# Editing a minibinder against ribosomal protein uL24

The starting design is a helical minibinder of 72 residues, and its target is the large ribosomal subunit protein uL24 from Finegoldia magna.

Target sequence: MKIKNGDTVIVISGKDKGKTGNVIEVLAKKNKVVVEGVNIVTKHQKANGRGVESGLIKKEAPIDVSNVMYYDAKNKKGTRLGYKFEDGKKVRFMKSNNETIK

Starting design: SVEEKILRFLKKREKKLYRKAKRIFEKKKRSKEDYVELYRNLYRLSTKYGQYKSKVKIYEEFRKLYREFVKQ

Predicted starting complex, target first:
Amino acid sequence: MKIKNGDTVIVISGKDKGKTGNVIEVLAKKNKVVVEGVNIVTKHQKANGRGVESGLIKKEAPIDVSNVMYYDAKNKKGTRLGYKFEDGKKVRFMKSNNETIK
Amino acid sequence: SVEEKILRFLKKREKKLYRKAKRIFEKKKRSKEDYVELYRNLYRLSTKYGQYKSKVKIYEEFRKLYREFVKQ
């Protein structure tokens, strides 16, 4: 998976299409990511133990990585990513303009 | 303040995260990466069993703080 924690991504399909946000978790084995402010659902939290309150929380649920693209803020557009070698190191680059991501 | 509420909650329950959050909140100039790191940790905290009303409130308060930061 080329998308990493901390990347800015844009949602390209579904109900949140057009939203941008930072990736806060990557679930690589499931091909899913959690993006701040995206796919907000209400979760019912179960009480655990005597005297512990249960409640409702609104928080981000994972989305399939195919629903997002890396967001090139400079050009205000989503871009696909590739790998290349620079100084013997494998780095990510934006396919839209061949710029390396640090 | 929201930052004081977050720190007060974490000091009692999450010492490692408390130290990290305190270090970040004490910076004169904070990065987006600082806020994303806290977001991830508080998101994970909100997922754990042993739910208290204050856990939910702290996560939601932090999301407000984050949204204000990114609007600047």

All structures and changes in binding described here are computed, and none has been checked by measurement.

The binder lays helices 3 and 4 across the target's strands. On helix 3, Tyr39 and Tyr43 rest against target Ile24 and hydrogen bond to target Glu60, while Arg44 forms a salt bridge with target Glu25. On helix 4, Val56 touches target Ile57, Tyr59 and Arg63 engage target Glu60, and Tyr66 meets target Asn22 and Glu36. In the connecting loop, binder Gln51 leans on target Gln45.

Each design below edits the best binder so far, called the baseline.

1. Does the design with K32R and Y49R retain, exceed or fall short of the baseline's binding? It is predicted to retain it, and the starting design stays. On helix 3, binder Lys32 hydrogen bonds to target Thr8 and lies against Asn22, whereas arginine only grazes Asn22. In the loop, the new Arg49 brushes target Asn48 and Tyr52 picks up target Gln45, so small losses and gains may cancel.

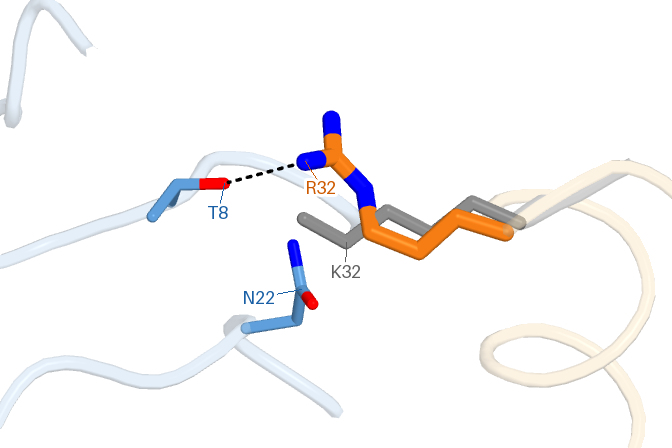
K32R near target Thr8 and Asn22, with the old side chain in gray, the new one in orange and target residues in blue. The close-ups each come from a single predicted structure, whose polar contacts are dashed; the text counts only contacts that most of the models share.

2. If you tried Y39R, what would you anticipate for binding? The prediction is a decline. Arginine keeps the tyrosine's contact with target Ile24 and forms salt bridges with Glu36 and Glu60, which looks attractive on paper. However, binder Tyr59 loses its hold on target Lys59 and Glu60. A flat ring probably suits this partly hydrophobic patch better than a flexible, charged chain.

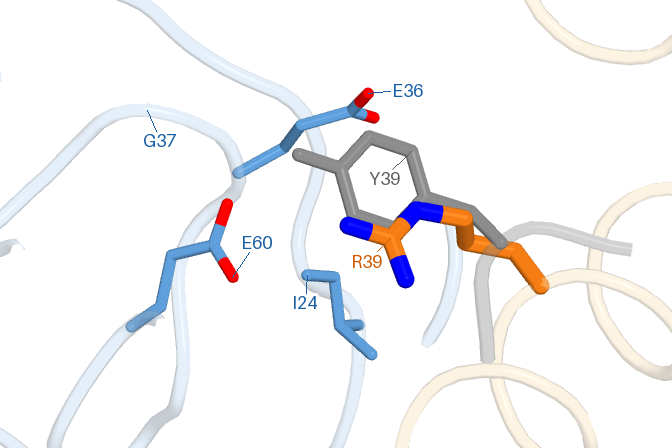
Y39R with target Ile24, Glu36, Gly37 and Glu60.

3. Does K55F leave binding intact? Yes, and it greatly improves predicted binding, so this design becomes the baseline. Binder Lys55, on helix 4, has no lasting contact with the target, while phenylalanine settles against target Ile57. The likely benefit is that a ring and a branched hydrocarbon shield each other from water, with no existing contact given up.

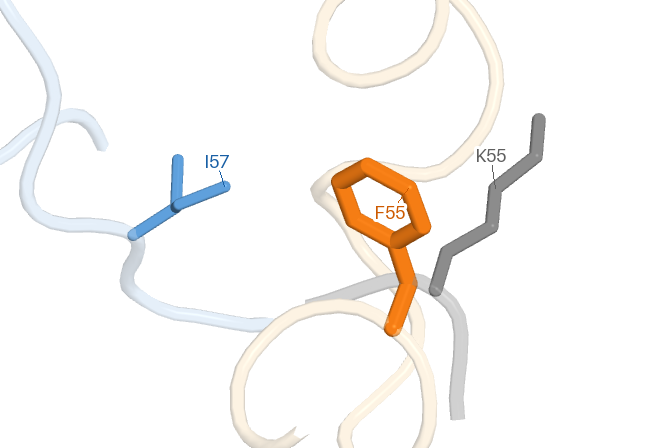
K55F beside target Ile57.

4. Is K32Y predicted to be an improvement on the baseline? No, it is a step backward. In this baseline, binder Lys32 only skims target Thr8 and Asn22, and tyrosine finds no stable partner at all, although binder Arg40 gains contact with target Ile24. Such faint lost contacts do not readily explain the decline.

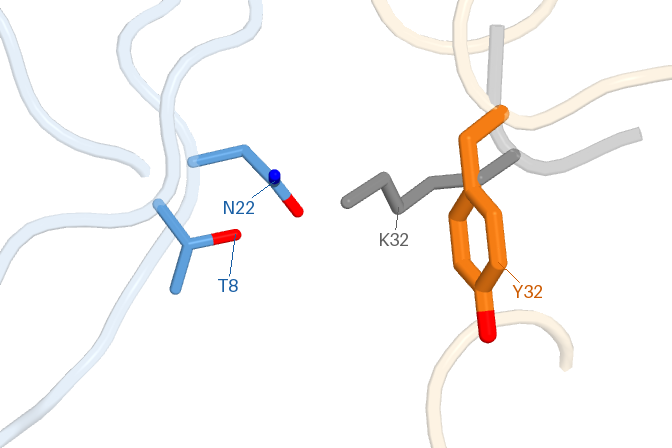
K32Y near target Thr8 and Asn22.

5. Do Y59H and R63I strengthen binding? No, predicted binding stays about the same, and neither is kept. Histidine preserves binder Tyr59's contact with target Ile57 but not those with Lys59 and Glu60. Isoleucine gives up binder Arg63's salt bridge to the same glutamate. These links from helix 4 to target Glu60 therefore seem less important than they look.

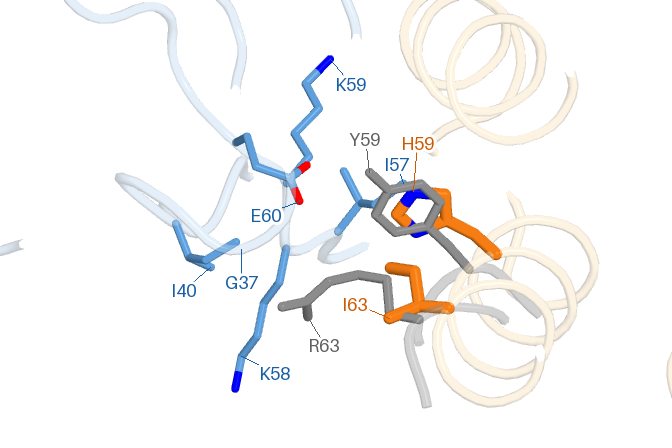
Y59H and R63I with target residues including Ile57, Lys59 and Glu60.

6. Is binding gained or reduced with Q51S? Neither: it is essentially unchanged in the prediction, so the baseline stands. Binder Gln51 touches target Gln45 and shares a backbone hydrogen bond with target Gly55. Serine loses that bond but keeps Gln45 and adds target Ala47, suggesting that the loop has more than one comparable way to sit.

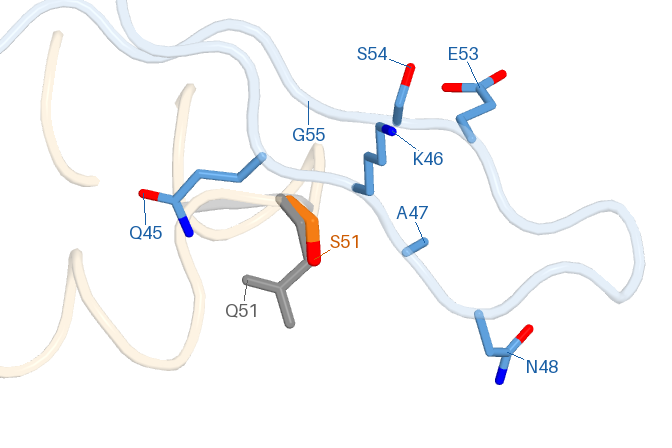
Q51S with target residues including Gln45, Ala47 and Gly55.

7. With K32I and S46F, does binding match, exceed or fall short of the baseline's? It is predicted to fall short. Binder Ile32 rests on target Asn22. On the same helix, Phe46 trades serine's hydrogen bonds to target Gln45 and Lys59 for packing against Ile57 and Lys59, while binder Phe55 loses target Ile57. The two rings may compete for one surface, though neither edit is tested alone.

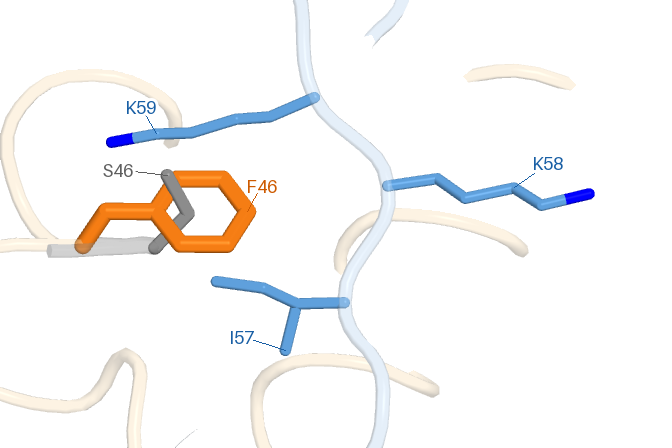
S46F beside target Ile57, Lys58 and Lys59.

8. What would you expect for binding if you tried Y59R? A steep decline is predicted. Binder Tyr59 lies across target Ile57 and Lys59 and hydrogen bonds to Glu60. With arginine, the binder cannot be placed reliably, so there are no new contacts to read. Since histidine is tolerated in design 5, this position may prefer a ring, or may resist a positive charge beside target Lys59.

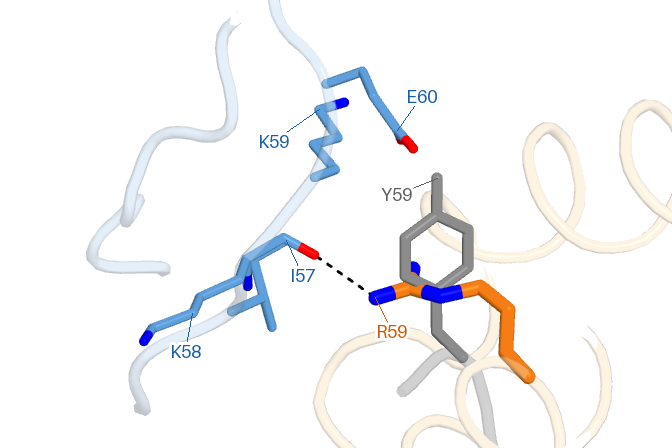
Y59R with target Ile57, Lys58, Lys59 and Glu60.

9. Do R40H and Y52W leave binding intact? Yes, predicted binding is essentially untouched, and the baseline stays. Like the arginine before it, binder His40 hydrogen bonds to the backbone of target Ile24, while its packing moves from target Asn5 to Glu25. Keeping that bond may be enough. In the binder's loop, neither tyrosine nor tryptophan at position 52 makes a persistent contact.

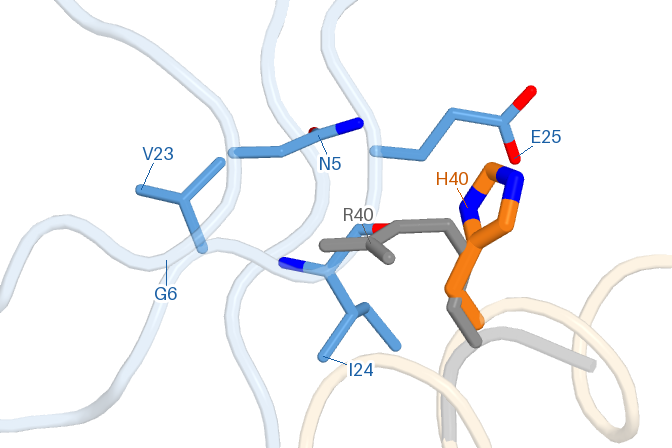
R40H with target residues including Asn5, Ile24 and Glu25.

10. Is the design with S46R and Q51Y predicted to improve on the baseline? No, it is a large step backward. In the baseline, binder Ser46 hydrogen bonds to target Gln45 and Lys59, and binder Gln51 meets target Gln45 and Gly55. The edited binder has no trustworthy placement. A long, positive side chain could crowd and repel target Lys59, but the tyrosine may share the blame.

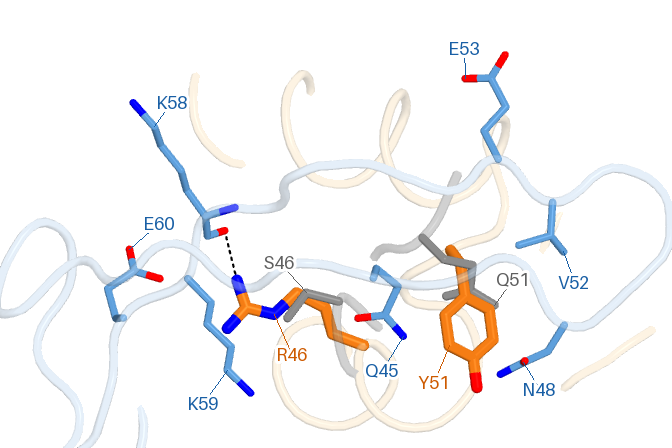
Q51Y and S46R with target residues including Gln45 and Lys59.

11. Do Y43W and R63T make binding stronger? No, it is computed to stay about the same, and both are set aside. Binder Trp43 keeps the tyrosine's contacts with target Ile24, Glu25 and Val34 and its hydrogen bond to the Glu60 backbone, while reaching Pro62 instead of Lys59. Either ring appears to serve. Binder Thr63 drops the salt bridge to target Glu60, again with no evident net cost.

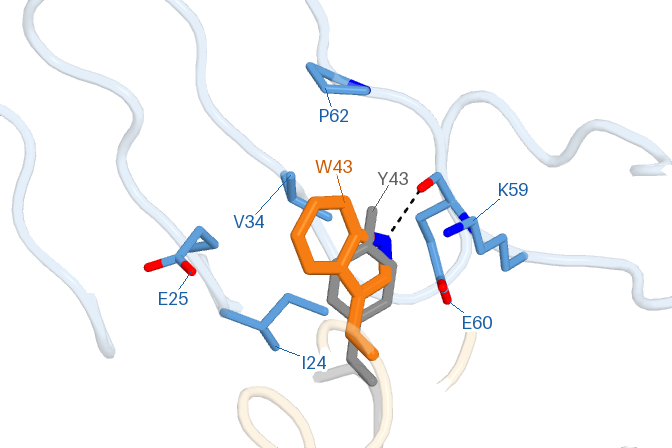
Y43W with target Ile24, Glu25, Val34, Lys59, Glu60 and Pro62.

12. Is binding gained or reduced with V36I and Q51K? Neither, according to the prediction, so the baseline holds. On helix 3, isoleucine keeps valine's contact with target Asn22 and adds Gly6. In the loop, lysine still touches target Gln45 but lacks glutamine's backbone bond to Gly55. These modest changes could be individually neutral or could offset each other.

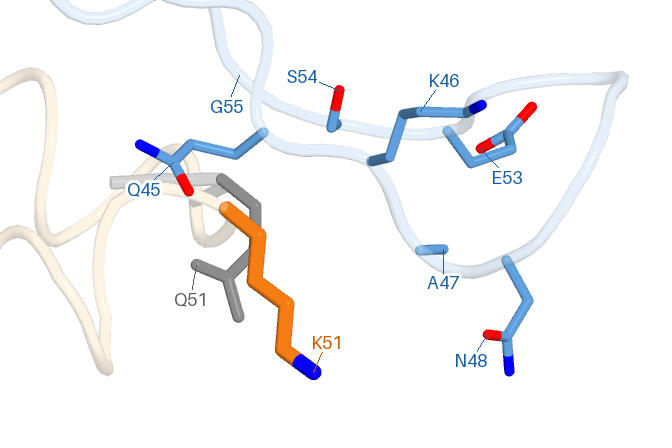
Q51K with target residues including Gln45 and Gly55.

13. Does Q51K alone retain, exceed or fall short of the baseline's binding? It is predicted to retain it, and is not carried forward. Binder Lys51 lies against target Gln45 and Ala47, while the backbone bonds from binder positions 51 and 46 to target Gly55 and Gln45 disappear. Those bonds seem dispensable, and the result implies that V36I also does little in design 12.

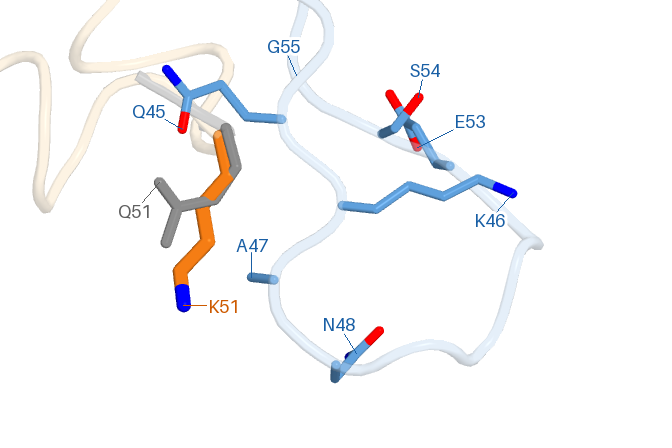
Q51K with target residues including Gln45, Ala47 and Gly55.

14. If you tried Y39I with K53R, what would you anticipate? Binding is predicted to decline. Binder Ile39 still touches target Ile24 but loses the tyrosine's contacts with Glu36 and Glu60, including the hydrogen bond. Binder Arg53 only grazes target Glu53, and new links from binder Arg63 and Arg67 to target Glu36 do not rescue the design. The missing ring is a plausible cause, in line with design 2.

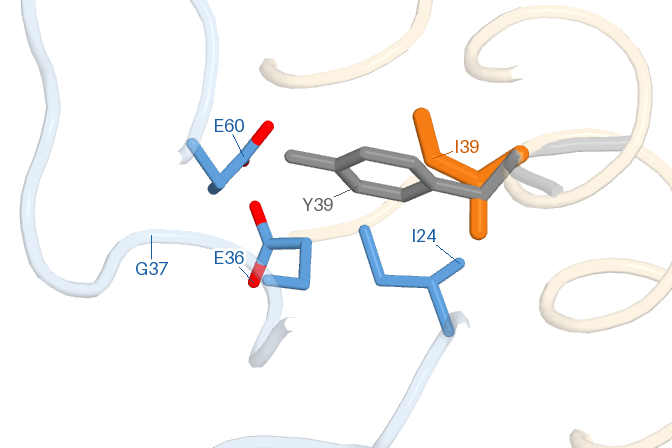
Y39I with target Ile24, Glu36, Gly37 and Glu60.

15. Does K53P leave binding intact? Yes, modelled binding is essentially untouched, and the baseline remains. Neither lysine nor proline at binder position 53 holds on to the target. Proline often disrupts a helix, but this position lies at the start of helix 4, where its constrained backbone is probably easier to accommodate.

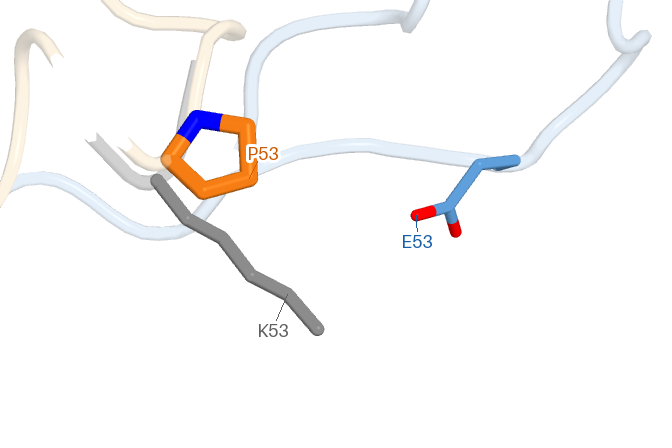
K53P near target Glu53.

16. Are Y52D and Y66F predicted to improve on the baseline? Yes, they are an improvement, and both join K55F in the new baseline. Binder Asp52 lightly touches target Leu56, where tyrosine has no regular partner. Binder Phe66 stays against target Asn22 and Glu36 but loses the hydroxyl's hydrogen bond to Asn22. The contacts offer no clear explanation, and neither edit can take the credit alone.

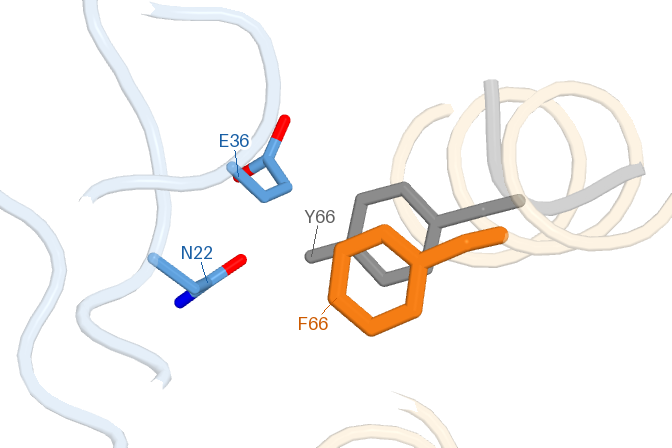
Y66F beside target Asn22 and Glu36.

17. Do V36I and V56M strengthen binding? No, predicted binding gets weaker. Binder Ile36 adds target Asn22 to its contact with Gly6. Binder Val56 nestles against target Leu56 and Ile57, whereas methionine merely brushes Lys58, and binder Phe55 and Tyr59 both lose target Ile57. As V36I looks harmless earlier, the likelier cause is the longer methionine unsettling this hydrophobic cluster.

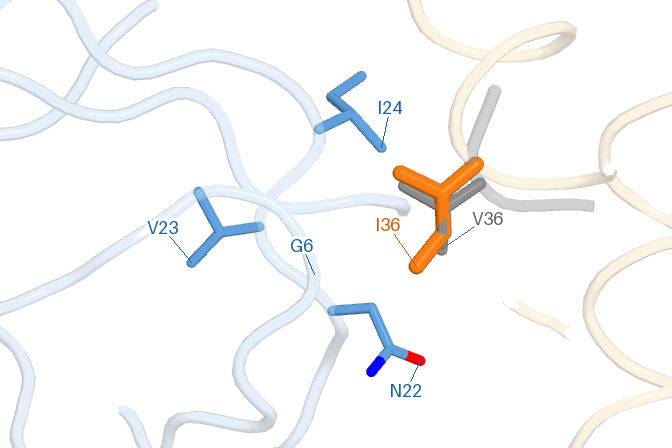
V36I with target Gly6, Asn22, Val23 and Ile24.

18. Is binding gained or reduced with Y39D and F66Y? It is sharply reduced in the prediction, and the binder shifts on the target. Binder Asp39 abandons target Ile24, Glu36 and Glu60 for a salt bridge with Lys59. Binder Tyr66 moves to target Ile24, and binder Tyr59 loses target Lys59 and Glu60. Earlier baselines accommodate Tyr66, so suspicion falls mainly on replacing a ring with a negative charge near two glutamates.

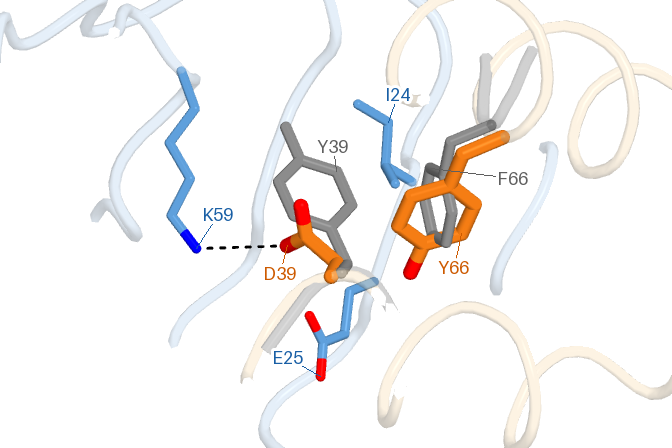
Y39D and F66Y with target Ile24, Glu25 and Lys59, the old binder laid onto the new pose.

19. With Q51M and F66Y, does binding match, exceed or fall short of the baseline's? It is predicted to fall short. Compared with glutamine, binder Met51 exchanges target Leu56 for Ala47, and a hydrogen bond to the Ser54 backbone for one to Gly55. Binder Tyr66 regains its bond to target Asn22, while binder Lys32 and Val36 lose target Gly6. Undoing part of design 16 may matter, but the two effects cannot be separated.

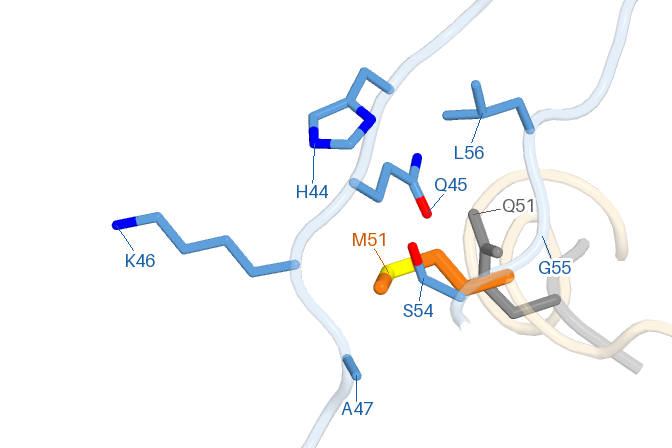
Q51M with target residues including Gln45, Ala47, Ser54, Gly55 and Leu56.

The best design overall is design 16, which carries Y52D, K55F and Y66F and is predicted to bind far better than the start, with a confidently modelled interface.

Final design: SVEEKILRFLKKREKKLYRKAKRIFEKKKRSKEDYVELYRNLYRLSTKYGQDKSFVKIYEEFRKLFREFVKQ

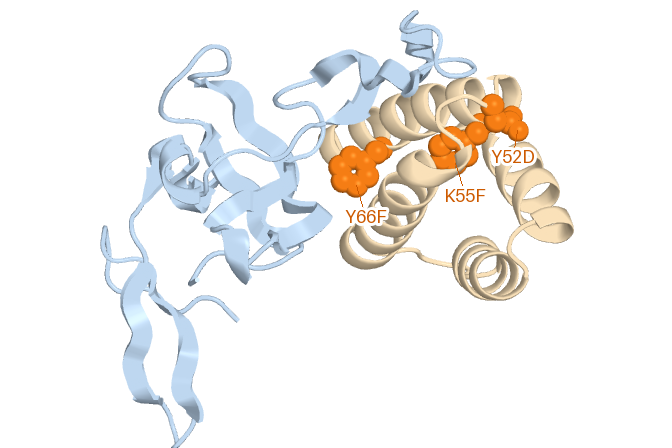
The whole final complex, with the target in pale blue, the binder in pale orange and the side chains that differ from the start as orange spheres.

What does this target want from a binder? The predictions favor hydrophobic cover for target Ile57, supplied by binder Phe55, a compact Val56 and a ring at position 59. Phenylalanine at 55 is the only edit that brings a gain by itself. They also favor aromatic residues that can hydrogen bond between target Ile24 and Glu60: tyrosine at binder position 39, and tyrosine or tryptophan at 43.

Around that core, the predictions favor binder Asp52 and Phe66 as a pair, lysine over tyrosine at 32, and probably a small residue at 46, although bulky replacements there are only tested alongside other edits. There is more freedom at binder positions 40, 53 and 63, and position 51 accepts serine or lysine.

The edits to avoid are those that remove the ring at binder position 39, put arginine at 59, or disturb the packing around target Ile57. On this surface, added salt bridges are not predicted to make up for the loss of a well-placed aromatic ring.